Our target is an STIV orfB116 family protein from Metallosphaera sp.

Target sequence: MTTYVSNSFSLGMIPSGGLLSVVPITKDDFCSAITDGKSIIGHPATAQVLTTMCQKEVKVNRQAVTLQKGDIVVVAQVLTRLDEGKVLSAEEVKQLVEQGKLTFMKVTLL

Starting nanobody, numbered sequentially along its chain: QVQLVESGGGLVQVGGSLRLSCVVSGSISSLGLIGWYRQAPGKRREMVADIFASGIITYAGSVKGRFTISRDNAKKTSYLQMNNVKPEDTGVYYCRLLTSGEYWGQGTQVTVSS

A model of the two together, with the target as the first chain:
Amino acid sequence: MTTYVSNSFSLGMIPSGGLLSVVPITKDDFCSAITDGKSIIGHPATAQVLTTMCQKEVKVNRQAVTLQKGDIVVVAQVLTRLDEGKVLSAEEVKQLVEQGKLTFMKVTLL
Amino acid sequence: QVQLVESGGGLVQVGGSLRLSCVVSGSISSLGLIGWYRQAPGKRREMVADIFASGIITYAGSVKGRFTISRDNAKKTSYLQMNNVKPEDTGVYYCRLLTSGEYWGQGTQVTVSS
């Protein structure tokens, strides 16, 4: 059983079909689920924002994965443009979450 | 140091009910995601249900509508209420905690008899 941290979900991650559970989760739920650093995030600005938000390192690690039953993907969706080279403060990240511009989902392959 | 202990397993008739408990002990800063998994002989361990500290829940399709997961954060305990049990629910039920690490209990046997 593996938990992945991603900024997206694609059908290419699903091996041959099946059922997905897709549920919205809170910021704190997302941060509690990223403990082992199974990042597949390829975007450095996103990884930086999530690192600031969770106070835990989220690595840049672009990697194609194929899920197995029971695997979890915690997905962070950034619904606004992140300026390259700008490191957002903890308060700025908090505002993105409160404004719904940074949202979180849990995807489980059943 | 962190330990998960399942209890409440046993023999139950088809259509019956059983309640499992998982108590988390030890020093831990956050309970995170608590899950229930099961394994029948010769099969892979499969997810049954899990629950975040926030109360957000996921069920496997095979148990949705029959099983209810809950948690009591003050008692560091998760419960799995199993209703209308079927023969395919037979197996060893494991509690899983995902937080600053991954932890598993030793499991409790559930046997559904006709």

The structures and binding effects here are all computed estimates that only experiments could confirm.

## Position 99

The predicted outcome of glutamine in place of Thr99, in the nanobody's CDR3, is no real change in binding. Threonine makes a backbone hydrogen bond to the target's Thr35, while glutamine keeps no lasting contact, so that bond appears dispensable. The starting design remains our incumbent, the best so far.

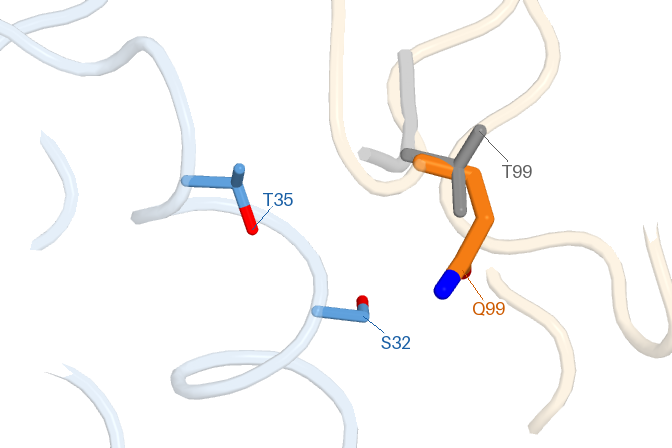
Glutamine in place of Thr99 near the target's Ser32 and Thr35, with the old side chain gray, the new one orange and target residues blue. Here and below, any dashes link polar atoms that lie close in one sampled model; the text counts only contacts that most of the models share.

## Positions 53 and 99

Asparagine in place of Ala53, in CDR2, plus glutamine in place of Thr99, versus the incumbent: a predicted tie. Alanine and asparagine alike only graze the target's Asp29, and the bond to its Thr35 disappears again. Neither mutation is kept.

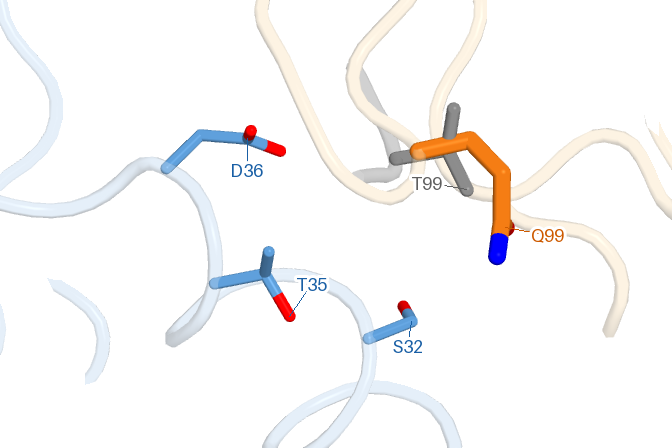
Glutamine in place of Thr99, with the target's Ser32, Thr35 and Asp36.

## Position 56

With leucine in place of Ile56, in CDR2, the binder is predicted to hold the target far more loosely than the incumbent does. Isoleucine rests against the target's Ile25, whereas the variant has no reliable bound structure. Both side chains are hydrophobic and equal in size, so the fit probably depends on where they branch.

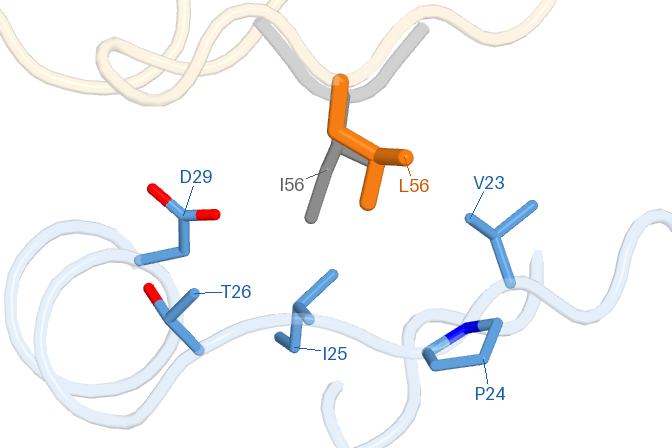
Leucine in place of Ile56, beside the target's Val23, Ile25 and Asp29.

## Position 54

It would seem that aspartate in place of Ser54, in CDR2, leaves predicted affinity much lower. Serine hydrogen bonds to Asp29, on a target helix, and the variant cannot be placed with confidence. The likely reason is that a hydrogen bond donor gives way to a negative charge facing another negative charge.

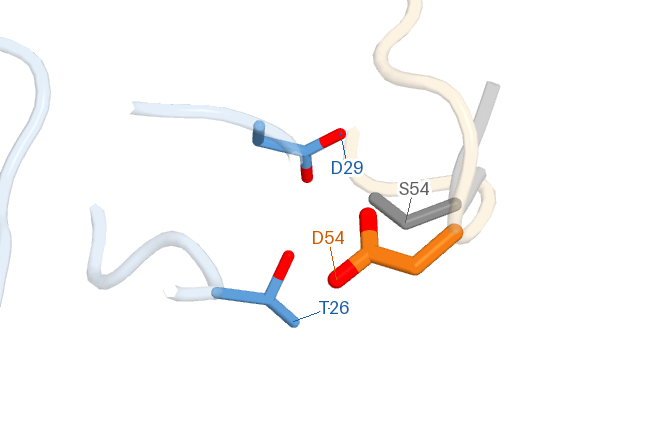
Aspartate in place of Ser54, with the target's Thr26 and Asp29.

## Position 101

Serine in place of Gly101, in CDR3, brings no real change in computed binding. Glycine brushes the target's Thr35 and Asp36, and serine brushes only Asp36. There seems to be room for a small side chain, but little for it to do. We stay with glycine.

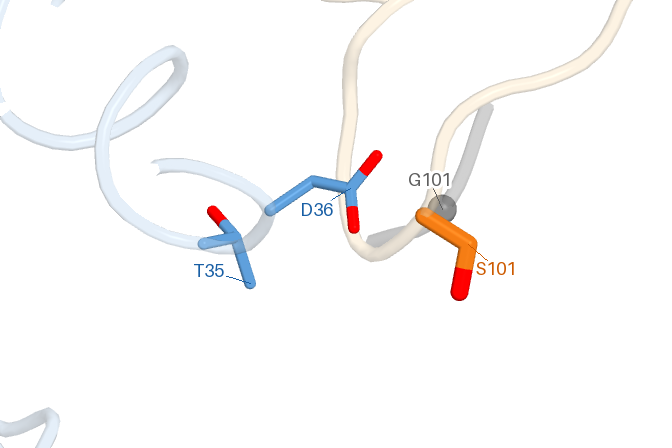
Serine in place of Gly101, near the target's Thr35 and Asp36.

## Position 33

Asparagine in place of Leu33, in CDR1, against the incumbent: a large predicted advantage to the incumbent. Leucine makes only glancing contact with the target's Ile72, yet the variant has no dependable binding geometry. So light a contact hardly explains the loss. Perhaps leucine shields the interface from water or supports the binder's own loops.

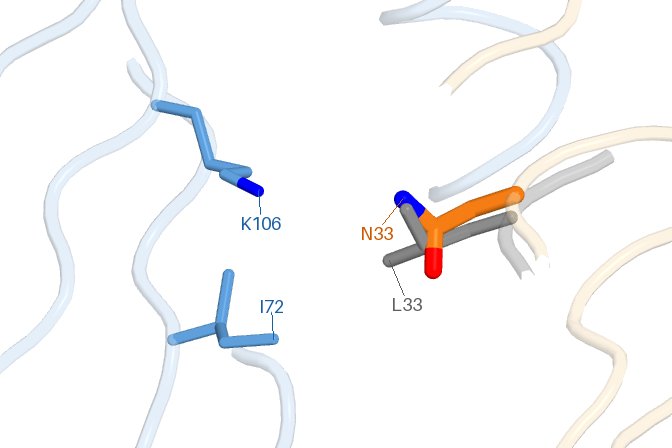
Asparagine in place of Leu33, with the target's Ile72 and Lys106.

## Positions 32 and 52

With aspartate in place of Gly32, in CDR1, and tyrosine in place of Phe52, in CDR2, the modelled hold is far looser than the incumbent's. Glycine skims the target's Ser32, while phenylalanine lies against its Ile25, Asp29, Ala33 and Lys106. No convincing complex emerges for the variant. The new charge could be poorly accommodated, or the new hydroxyl, and we cannot separate the two.

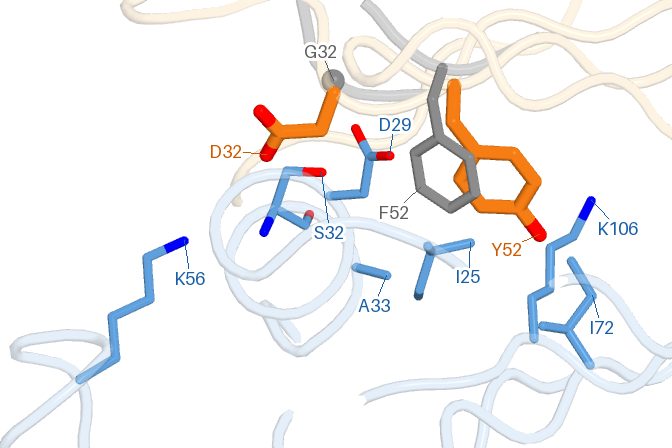
Aspartate in place of Gly32 and tyrosine in place of Phe52, overlaid on the incumbent's pose, with the target's Ile25, Asp29, Ser32, Ala33 and Lys106.

## Position 55

Glutamine in place of Gly55, in CDR2, appears to leave predicted affinity higher. Neither residue makes lasting contact with the target, so the contacts do not explain the gain. Glutamine restricts the backbone more than glycine does, which might steady the loop between the binder's Ser54 and Ile56. This variant becomes the incumbent.

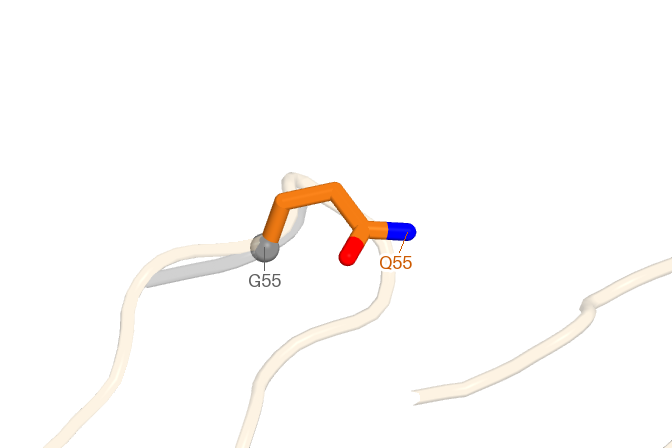
Glutamine in place of Gly55, with no target residue close enough to be drawn.

## Position 102

The computed outcome of glutamine in place of Glu102, in CDR3, is a loss of binding. Glutamate lightly touches the target's Met1 and Asp36, and glutamine retains only the touch on Asp36. The negative charge may be useful near the start of the target chain, though the evidence is thin. Glutamate stays in the incumbent.

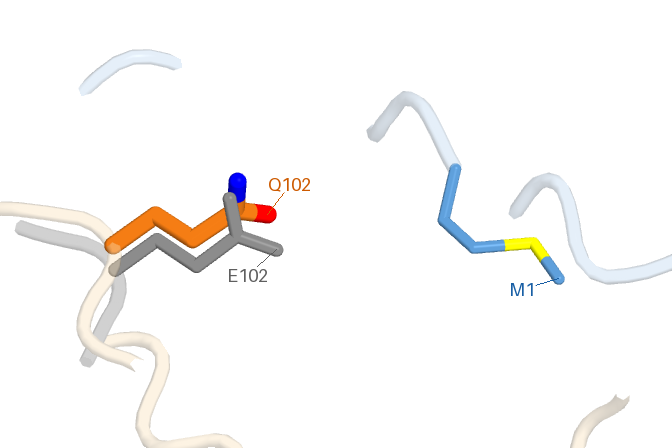
Glutamine in place of Glu102, near the target's Met1.

## Positions 52 and 101

Tyrosine in place of Phe52, plus threonine in place of Gly101, versus the incumbent: the prediction favors the incumbent by a wide margin. Phenylalanine sits against the target's Ile25, Asp29 and Lys106, and glycine grazes its Thr35 and Asp36. The variant's placement is uncertain. Tyrosine now features in two large predicted losses, which makes it suspect, but neither tests it alone, and branched threonine could also crowd the interface.

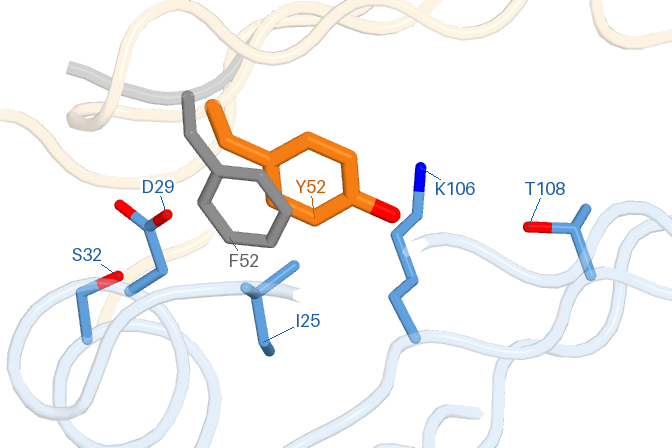
Tyrosine in place of Phe52, overlaid on the incumbent's pose, with the target's Ile25, Asp29 and Lys106.

## Position 102 again

With tyrosine in place of Glu102, the binder is expected to hold on more loosely than the incumbent does. The ring leans on the target's Asp36, which glutamate only brushes, but the light contact with its Met1 is gone. Both replacements here remove the charge and the Met1 contact, and either could be the cost. Closer packing alone does not earn this variant a place.

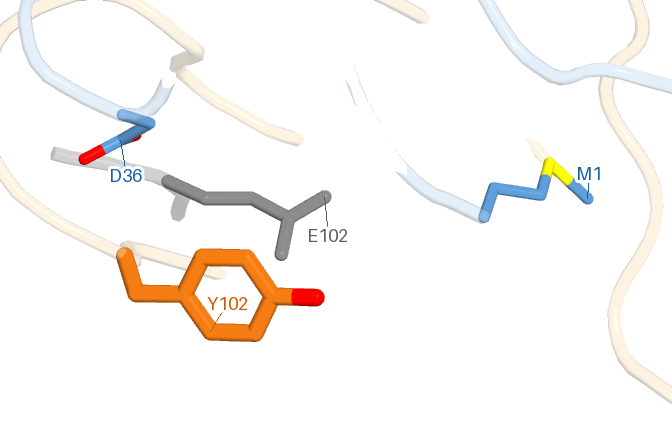
Tyrosine in place of Glu102, with the target's Met1 and Asp36.

## Position 98

It would seem that lysine in place of Leu98, in CDR3, leaves computed affinity far lower. Leucine nestles against the target's Thr3, Ala33 and Thr35, and with lysine there is no trustworthy complex. Those neighbors are small and uncharged, so a long, charged side chain would probably lose contact with water without finding a good partner.

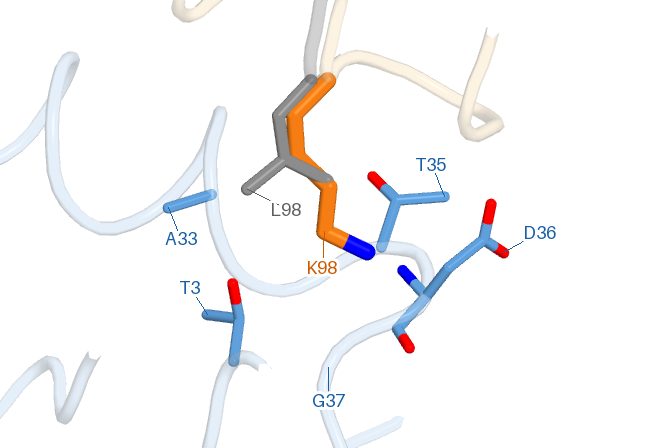
Lysine in place of Leu98, among the target's Thr3, Ala33, Thr35 and Asp36.

## Position 58

The predicted outcome of isoleucine in place of Thr58, in CDR2, is a large loss of binding. Threonine hydrogen bonds to Lys106, on a target strand, and the variant finds no well-defined way to sit. Isoleucine keeps threonine's branching but lacks its hydroxyl, which suggests that this lysine needs a polar partner here.

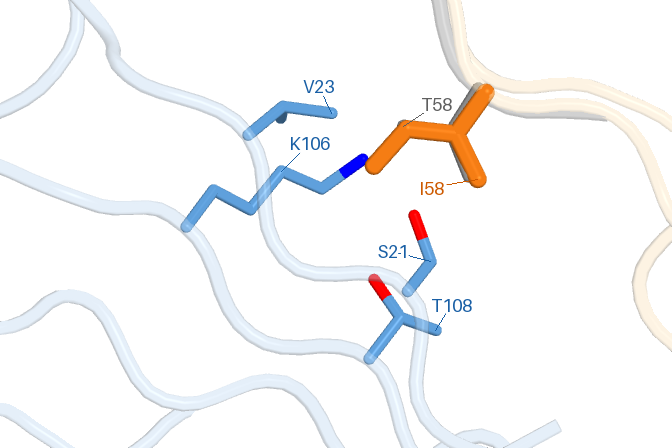
Isoleucine in place of Thr58, overlaid on the incumbent's pose, with the target's Ser21, Val23, Lys106 and Thr108.

## Position 98 again

Proline in place of Leu98, against the incumbent: predicted advantage to the variant. Leucine's packing against the target's Thr3, Ala33 and Thr35 gives way to a backbone hydrogen bond with Thr3. Nearby, the binder's Arg96 gains a hydrogen bond to the backbone of the target's Met1, and the binder's Thr99 settles against Ala33.

Proline is compact and uncharged, and its ring restricts the backbone. It plausibly holds CDR3 in a shape that helps its neighbors reach the target. Pro98 joins Gln55 in the new incumbent.

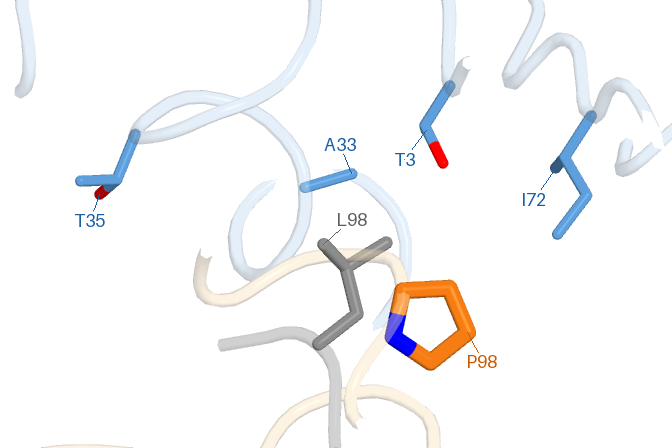
Proline in place of Leu98, with the target's Thr3, Ala33, Thr35 and Ile72.

## Position 100

With asparagine in place of Ser100, in CDR3, the modelled hold is about as tight as the incumbent's. Both residues just skim the target's Asp36. Exchanging one short, neutral, polar side chain for another adds no firm interaction, and we keep serine.

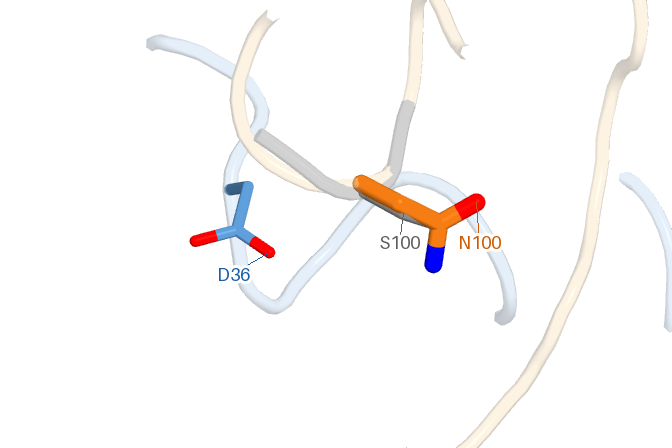
Asparagine in place of Ser100, beside the target's Asp36.

## Positions 58 and 98

Isoleucine in place of Thr58, together with lysine in place of Pro98, appears to leave predicted affinity much lower. The incumbent uses these positions to hydrogen bond to the target's Lys106 and Thr3, respectively, and the variant yields no credible arrangement. Each new residue has already given a large predicted loss alone, so both probably contribute.

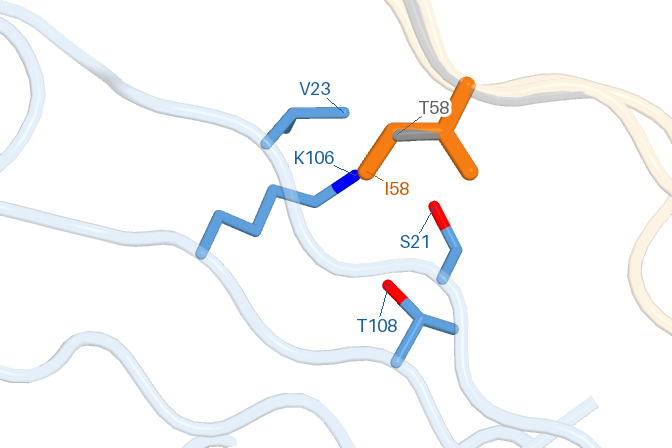
Isoleucine in place of Thr58, overlaid on the incumbent's pose, near the target's Val23, Lys106 and Thr108.

## Position 33 again

The computed outcome of glutamine in place of Leu33 is a large loss of binding. Leucine now grazes the target's Ile72 and Lys106, while the variant cannot be positioned reliably. Glutamine is longer than asparagine and fares similarly, so the likelier problem is the polar amide they share. This position seems to need a hydrophobic side chain.

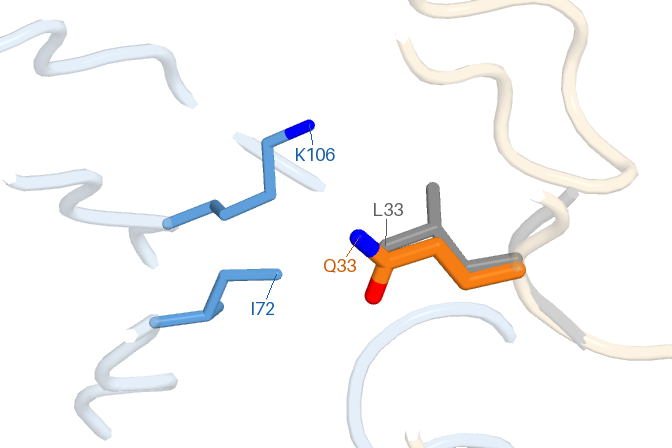
Glutamine in place of Leu33, with the target's Ile72 and Lys106.

## Positions 100 and 102

Arginine in place of Ser100, plus glutamine in place of Glu102, versus the incumbent: predicted advantage to the variant. Where serine only brushes the target's Asp36, arginine forms a salt bridge with it and lies along the neighboring Thr35. The binder's Pro98 also comes to rest against the target's Ile72. At position 102, neither residue has a lasting contact.

A long, positive side chain suits this acidic loop, so arginine is a plausible source of the gain, though it is not tested alone. Glutamine by itself lowered predicted binding earlier, but glutamate then still touched the target, and its role here is unresolved. Both mutations enter the incumbent.

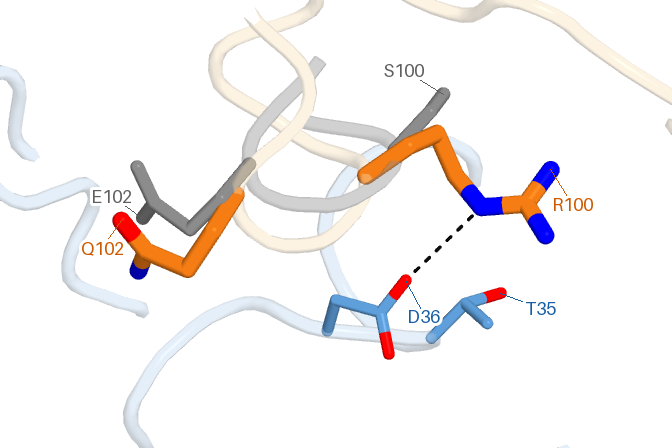
Arginine in place of Ser100 and glutamine in place of Glu102, with the target's Thr35 and Asp36.

## Position 52

With lysine in place of Phe52, the binder is predicted to hold on far more loosely than the incumbent does. The ring fits against the target's Ile25, Asp29 and Lys106, and without it no clear bound structure appears. Lysine might in principle pair with Asp29, but it gives up a broad nonpolar face and brings a positive charge near Lys106. Together with the tyrosine variants, this suggests a preference for a purely nonpolar ring.

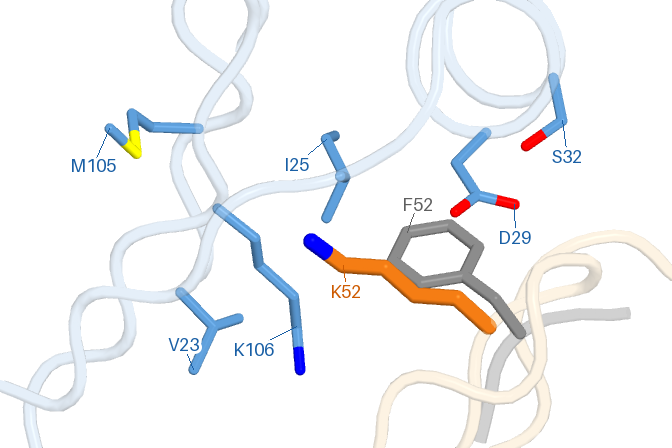
Lysine in place of Phe52, overlaid on the incumbent's pose, with the target's Ile25, Asp29 and Lys106.

## What the target wants

The best design overall carries glutamine in place of Gly55, proline in place of Leu98, arginine in place of Ser100 and glutamine in place of Glu102. Its predicted binding is far better than the starting design's, and its interface is modelled with confidence.

Final sequence: QVQLVESGGGLVQVGGSLRLSCVVSGSISSLGLIGWYRQAPGKRREMVADIFASQIITYAGSVKGRFTISRDNAKKTSYLQMNNVKPEDTGVYYCRLPTRGQYWGQGTQVTVSS

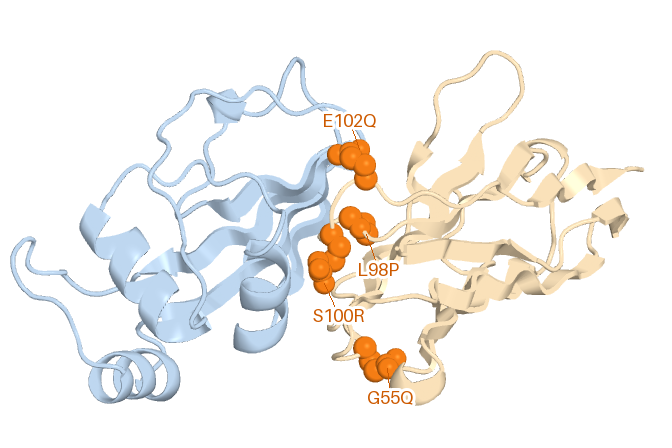
The whole final complex, with the target pale blue, the binder pale orange and side chains that differ from the start as orange spheres.

In CDR2, the predictions favor keeping the original contacts. The binder's Phe52 and Ile56 supply shaped hydrophobic surfaces against the target's Ile25. The hydroxyls of its Ser54 and Thr58 serve the target's Asp29 and Lys106, and its Asp50, never varied, forms a salt bridge with that lysine. Glutamine is favored at binder position 55, apparently indirectly. Outside CDR2, Leu33 is best left hydrophobic, and the untested framework residue Tyr37 rests against the target's Met1.

In CDR3, the predictions favor a compact, rigid proline at 98, by the target's Thr3 and Ile72, with the binder's Arg96 bonded to the backbone of Met1 and its Thr99 against Ala33. They also favor arginine at 100, facing the target's Asp36, at least alongside glutamine at 102. A small residue suits binder position 101, where glycine now makes a backbone hydrogen bond to that aspartate.

On the binder, the predictions argue against polar amides at 33, lysine at 52 or 98, a negative charge at 54, losing the hydroxyl at 58, and even the modest change to leucine at 56. Tyrosine at 52 remains suspect, although it appears only alongside other mutations.